# A minibinder on the strands and loops of a gliding motility-associated protein

The surface we are looking at is a set of strands flanked by loops, where aromatic and aliphatic side chains lie among charged ones. It belongs to a gliding motility-associated C-terminal domain-containing protein from Cytophagales, and a 69-residue minibinder covers it with two helices.

Target sequence: MTVNGDNINDTWYIKNIEYYPNCRIQVFTRWGNKVYESTGYNEPWNGTYNGKPLPMAAYYYIIDLGMNEKPVSGSITLIK

Starting binder: SLSPREMRRLKFRLAAQGARPILREIFKEVKSRAERRMIAANLINNLAKFFGVSKKAKRKLFEKVWREL

Backbone model:
């Protein structure tokens, strides 16, 4: 997946996620704190938490596509 | 066919499989064992809350994940 968070209005793009309306998505800080969660990707994440921009840093995601398969996980870096 | 409780536990266990690679990546930069355990516990606790599993199921899976790291 290609993610770019270097613009104020950027949202996290997840390729082909529209095919998985029952997906479960969670994003965490390096400290294990959740900053985003969703069922489906109808309100894409724009790098905010509680309405405030998150710091420039690496963040970690787990995506359950709704299949009985290993989830997709990785990291994204928010940059200005 | 799985009951709702069994489905929640399955989803929790699958999500924890995804937690392992990201914890290993974080641990490249976080070296303190105490901090590593705190991070893993936070992550597993958040997954447990999200999937609605019991405290017992959370502790069991956390110890398994921690042992394997």
């Amino acid at each position: 997946m290609t993610v770019n968070g270097d613009n104020i209005n950027d949202t996290w793009y997840i390729k082909n996620i529209e095919y998985y309306p029952n997906c479960r998505i969670q994003v965490f800080t390096r400290w294990g704190n959740k900053v985003y969660e969703s069922t489906g990707y109808n309100e894409p994440w724009n790098g905010t938490y509680n309405g405030k921009p998150l710091p420039m840093a690496a963040y970690y995601y787990i995506i359950d596509l709704g299949m009985n398969e290993k989830p997709v996980s990785g990291s994204i870096t928010l940059i200005k | 066919s799985l009951s709702p409780r069994e489905m929640r536990r399955l989803k929790f266990r699958l999500a924890a499989q995804g937690a392992r690679p990201i914890l290993r990546e974080i641990f490249k930069e976080v070296k303190s064992r105490a901090e590593r355990r705190m991070i893993a516990a936070n992550l597993i606790n958040n997954l447990a809350k999200f999937f609605g599993v019991s405290k017992k199921a959370k502790r069991k899976l956390f110890e398994k994940v921690w042992r394997e790291l």

All structures here are computed, and every verdict on binding comes from a prediction of the interface, not a measurement. Mutations are always in the binder, and each variant is compared with the reference, the best design so far.

## I26V

We begin with I26V, which diminishes predicted binding. On the first helix, isoleucine packs against the target's R30 and Y60. Valine keeps both partners, but is one carbon shorter and may fill the space less well. Nearby, binder V30 gains target W31, while binder I22 loses target G74.

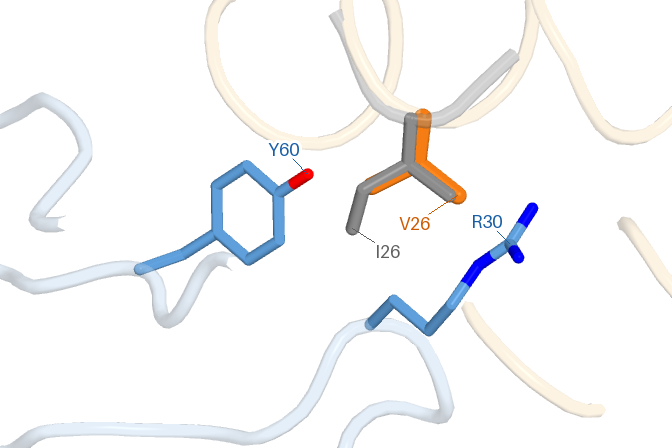
I26V beside target R30 and Y60, with the old side chain gray, the new one orange and target residues blue. Throughout, dashed lines are the polar contacts of just the one model drawn; the text follows the consensus of the predictions, so the two can differ.

## I26M and L43K

The bottom line on I26M with L43K is far poorer predicted binding. I26 normally meets target R30 and Y60, and L43, on the second helix, rests on target F28. The variant has no reliable docking arrangement. Burying lysine's charge could be costly, but we cannot separate that from the methionine.

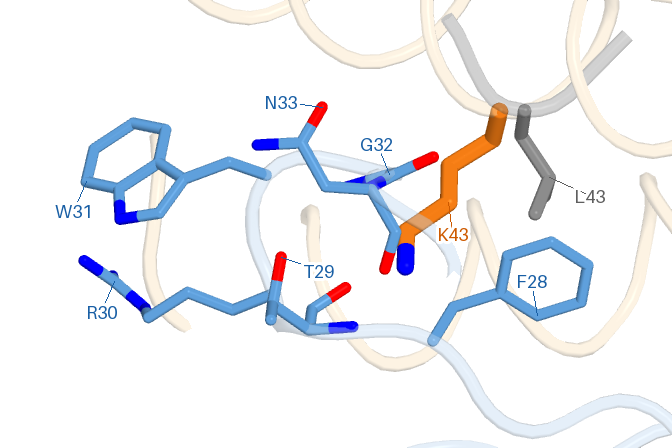
L43K, laid onto the reference pose, near target F28, R30 and W31.

## N42F

Introduced into this binder, N42F severely impairs predicted binding. This second-helix asparagine hydrogen-bonds to the backbone of target W31 and lies against G32. Phenylalanine touches target G32 and N33 but cannot make that bond, which plausibly explains the damage. Binder I22 also loses target G74.

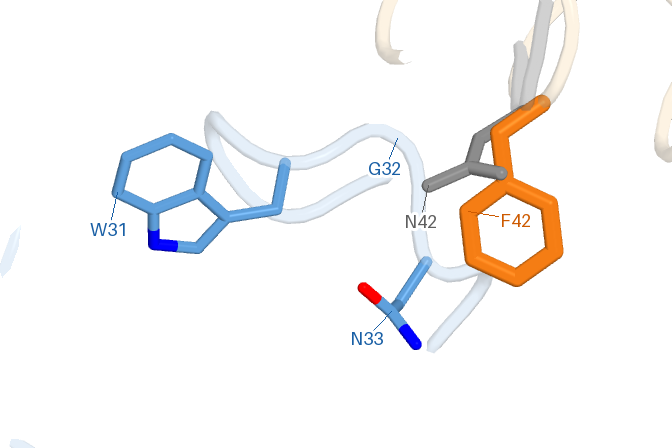
N42F beside target W31, G32 and N33.

## I39Q and F50Y

Here we examine I39Q with F50Y, and predicted binding is greatly diminished. Along the second helix, I39 covers target W31, and F50 lies across target R24, Q26 and E37. Both mutations add polarity to packing side chains. With no dependable structure for the variant, either or both could be responsible.

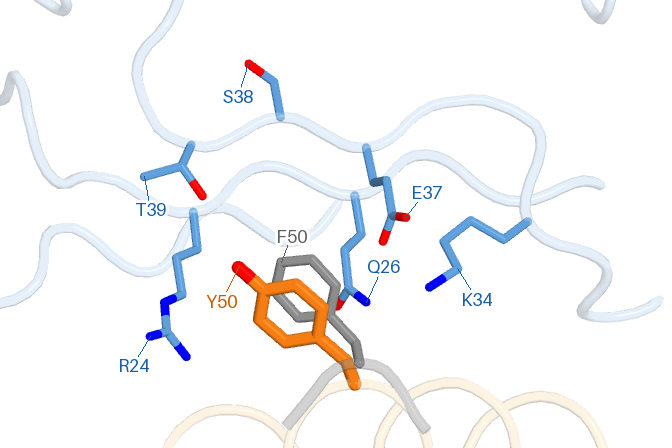
F50Y near target R24, Q26 and E37.

## E29K

For E29K, the bottom line is little change in predicted binding. Both the glutamate and the lysine on the first helix only graze target R30, which may be why reversing the charge costs so little.

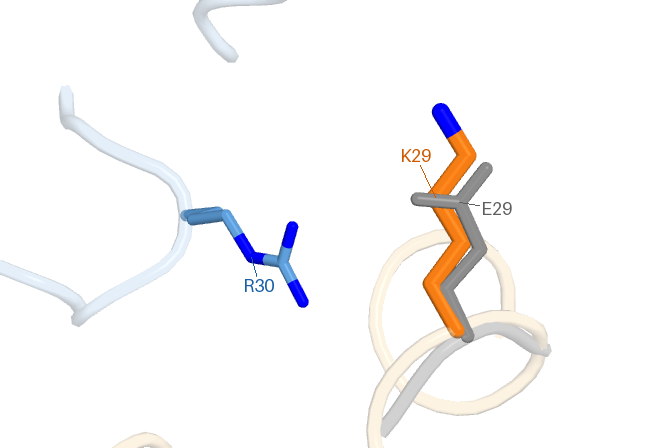
E29K beside target R30.

## I39V

Putting I39V into the binder has almost no effect on predicted binding. Valine keeps isoleucine's contact with target W31 and adds target R30, while binder V30 and E35 also settle against W31. A smaller hydrophobic residue seems sufficient here, and the extra contacts bring no clear benefit.

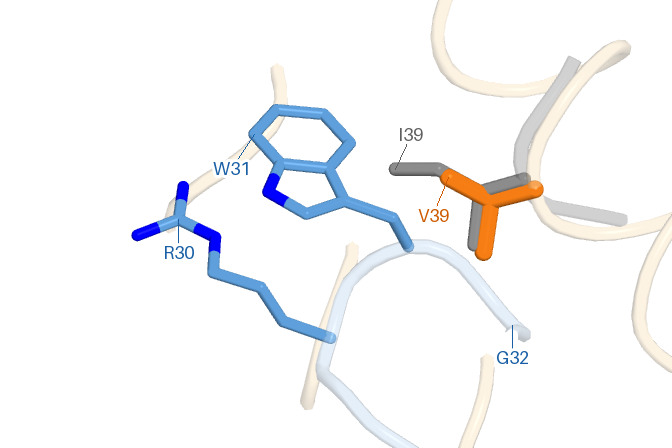
I39V beside target R30, W31 and G32.

## G18Y and N46F

Next come G18Y and N46F, which together sharply diminish predicted binding. G18, on the first helix, makes a backbone hydrogen bond to target S73. N46, on the second, rests on target F28 and hydrogen-bonds to the backbone of G32. The variant's placement is uncertain. Crowding by either ring, or loss of the asparagine's bond, could be the cause.

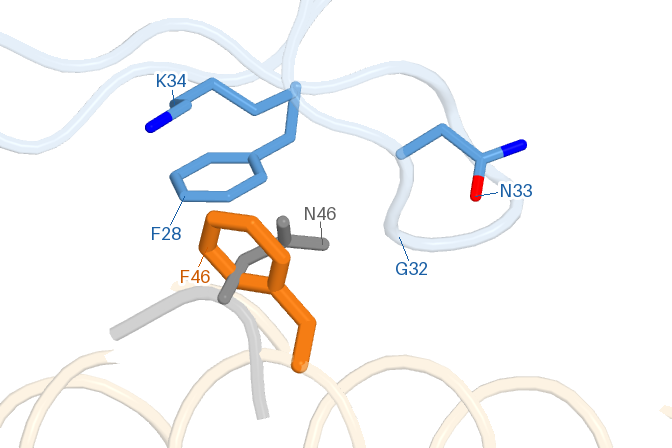
N46F near target F28, G32, N33 and K34.

## L43E

The verdict on L43E is much poorer predicted binding. Leucine's packing on target F28 gives way to a complex that cannot be modelled with confidence. This mutation stands alone, and it suggests that a charge is unwelcome against that ring, consistent with the earlier variant containing lysine here.

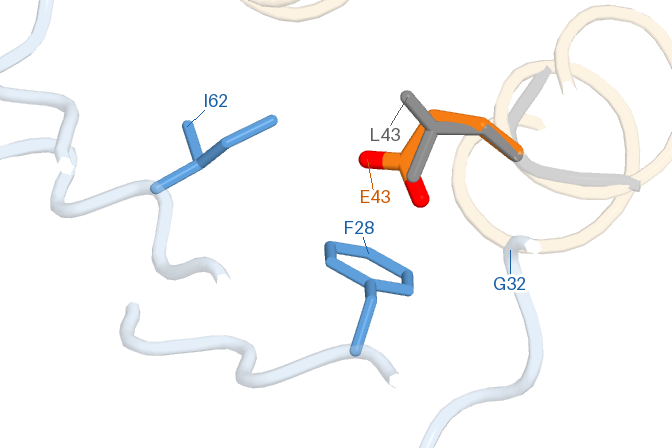
L43E, laid onto the reference pose, near target F28, G32 and I62.

## Q17E and N42D

Introduced together, Q17E and N42D badly impair predicted binding, leaving no trustworthy pose. Q17, on the first helix, only brushes target K70 and P71, whereas N42 bonds to the backbone of target W31. Aspartate keeps asparagine's shape but loses its hydrogen-bond donor. That makes it a suspect, though this pair cannot settle the matter.

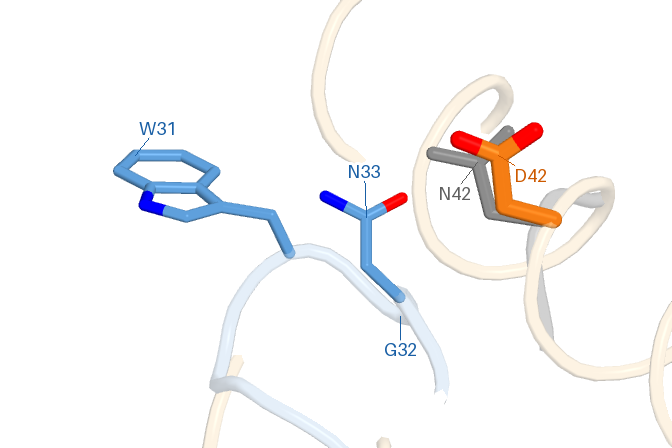
N42D near target W31, G32 and N33.

## Q17W

Now consider Q17W, which leaves predicted binding essentially unaffected. Where glutamine skims target K70 and P71, tryptophan packs against K70. The position probably lies at the rim, with room for a large ring but little to gain from one.

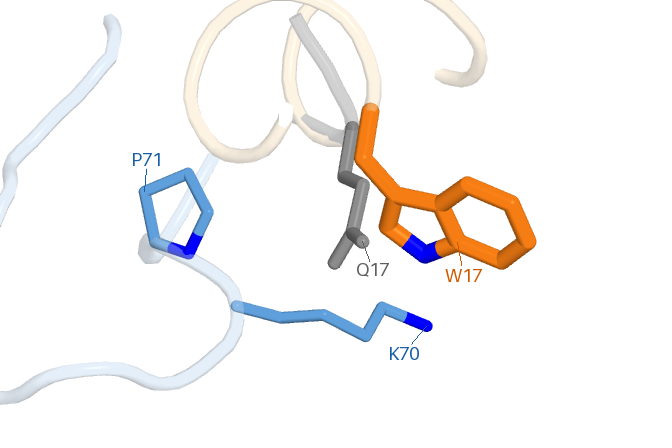
Q17W beside target K70 and P71.

## I39K and F50A

The bottom line on I39K with F50A is far weaker predicted binding, with no settled arrangement on the target. Lysine brings a charge to the position covering target W31, while alanine removes the ring lying on target R24, Q26 and E37. Either could undermine the second helix's grip.

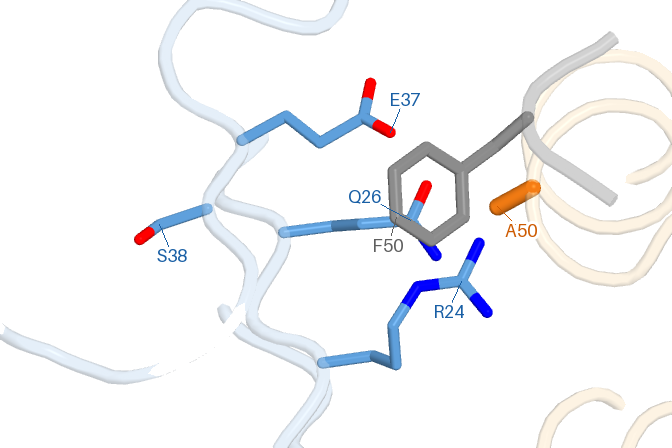
F50A near target R24, Q26, E37 and S38.

## Q17E

On its own, Q17E has little effect on predicted binding. Glutamine's faint touch on target K70 and P71 disappears, and glutamate finds no lasting partner. This points to N42D as the likely problem in the earlier pair, although we have not seen that mutation alone.

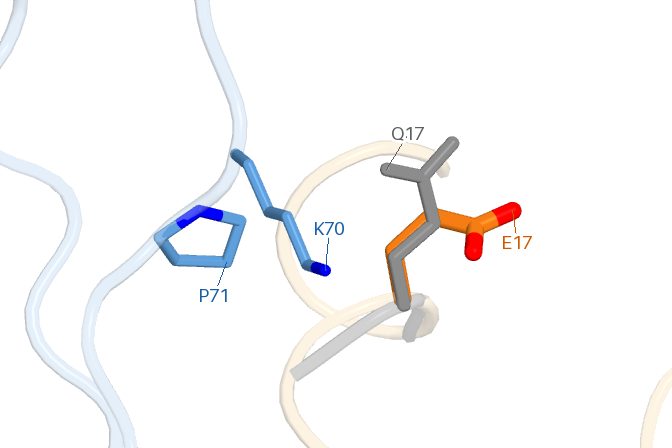
Q17E near target K70 and P71.

## F50M

Here we examine F50M, and predicted binding is greatly enhanced. Methionine keeps phenylalanine's packing on target R24, Q26 and E37, and the position gains a backbone hydrogen bond to R24. Binder N46 adds a backbone hydrogen bond to target Q26, binder F51 reaches target D64, and binder V30 meets target W31.

A slimmer, flexible side chain may let the second helix seat more closely on the strands. This variant becomes the reference.

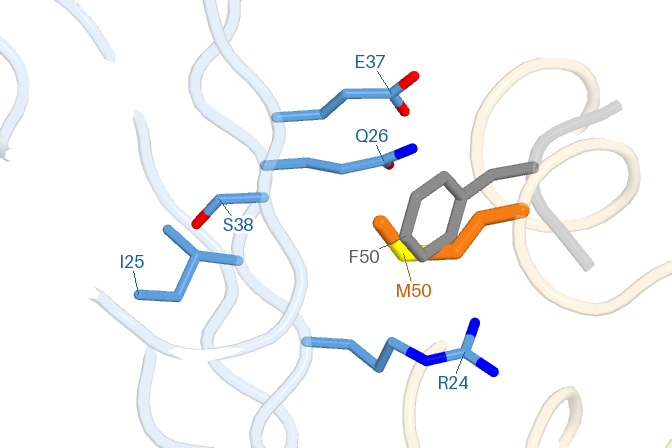
F50M beside target R24, Q26 and E37.

## L10I

For L10I, the result is much the same predicted binding. Leucine, early in the first helix, hardly reaches target N68, and isoleucine makes no stable contact. There seems to be little here to lose.

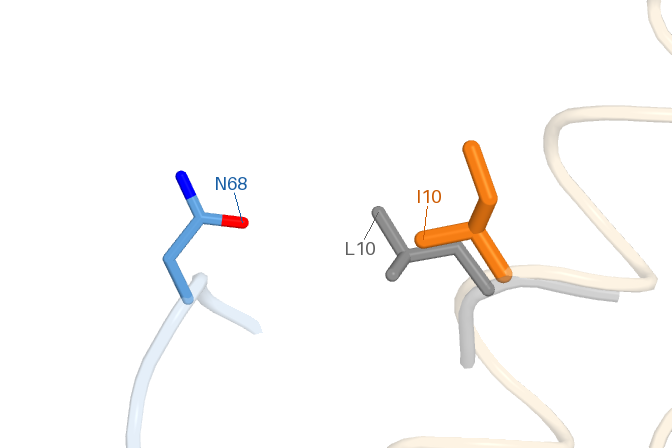
L10I near target N68.

## E29S

Introducing E29S leaves predicted binding about where it is. In the present reference, E29 forms a salt bridge with target R30, and serine replaces it with a hydrogen bond. The charge pair appears dispensable, perhaps because water competes for it.

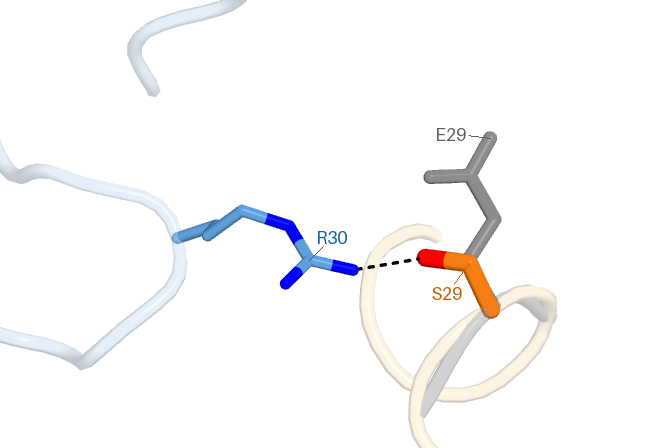
E29S beside target R30.

## K11R and L14R

We turn to K11R with L14R, which enhance predicted binding. On the first helix, K11 just grazes target G66, and L14 packs on target N68. Both arginines form salt bridges with target D64, and R11 also hydrogen-bonds to the backbone of target N22.

These interactions apparently outweigh R11's closeness to the positive target R24, though we cannot divide the credit between the mutations. Both join F50M in the new reference.

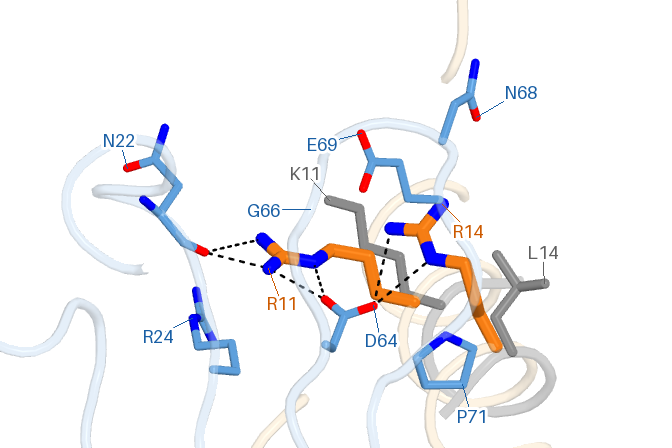
K11R and L14R near target N22, R24, D64, G66 and N68.

## A19L and E29R

The bottom line on A19L with E29R is no appreciable change in predicted binding. On the first helix, leucine packs on target I62, which alanine scarcely reaches. Arginine replaces the salt bridge to target R30 with a like-charge encounter. Binder V30 also gains target R30, and binder L43 gains target G32. Gains and losses may cancel, or each may be small. The reference stays.

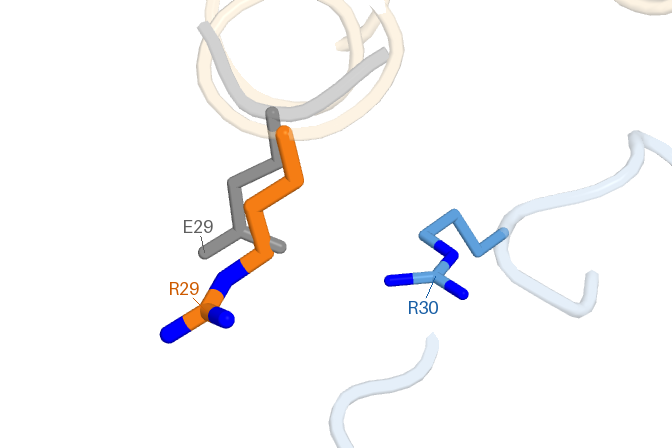
E29R beside target R30.

## What this target asks of a binder

The best design carries K11R, L14R and F50M. Its interface is modelled with confidence, and its predicted binding is far better than that of the starting design.

Final binder: SLSPREMRRLRFRRAAQGARPILREIFKEVKSRAERRMIAANLINNLAKMFGVSKKAKRKLFEKVWREL

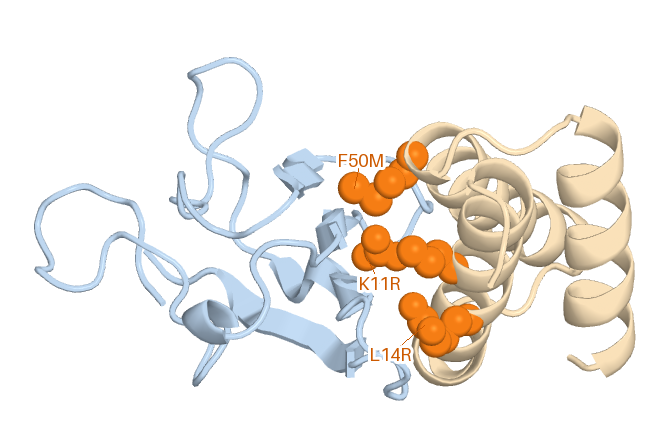
The final complex, with the target pale blue, the binder pale orange and side chains that differ from the start as orange spheres.

The predictions favor hydrophobic packing through the middle of the site. Binder I22 and I26 meet target Y60, L43 rests on target F28, and L47 on target I62, although I22 and L47 remain unvaried. Isoleucine does better than valine at binder position 26, while either serves at 39 against target W31.

Around that core, they favor methionine over phenylalanine at binder position 50, against target R24 and Q26, and the arginine pair at 11 and 14, facing target D64. Asparagine at 42 appears valuable for its bond to the target backbone. G18 and N46 are sensible to keep, though the evidence comes from changing them together.

The predictions argue against a charge at binder position 43 and phenylalanine at 42, and less directly against aspartate at 42 or polar residues at 39. Binder positions 10, 17 and 29 tolerate the substitutions tried, but show no predicted gain from them.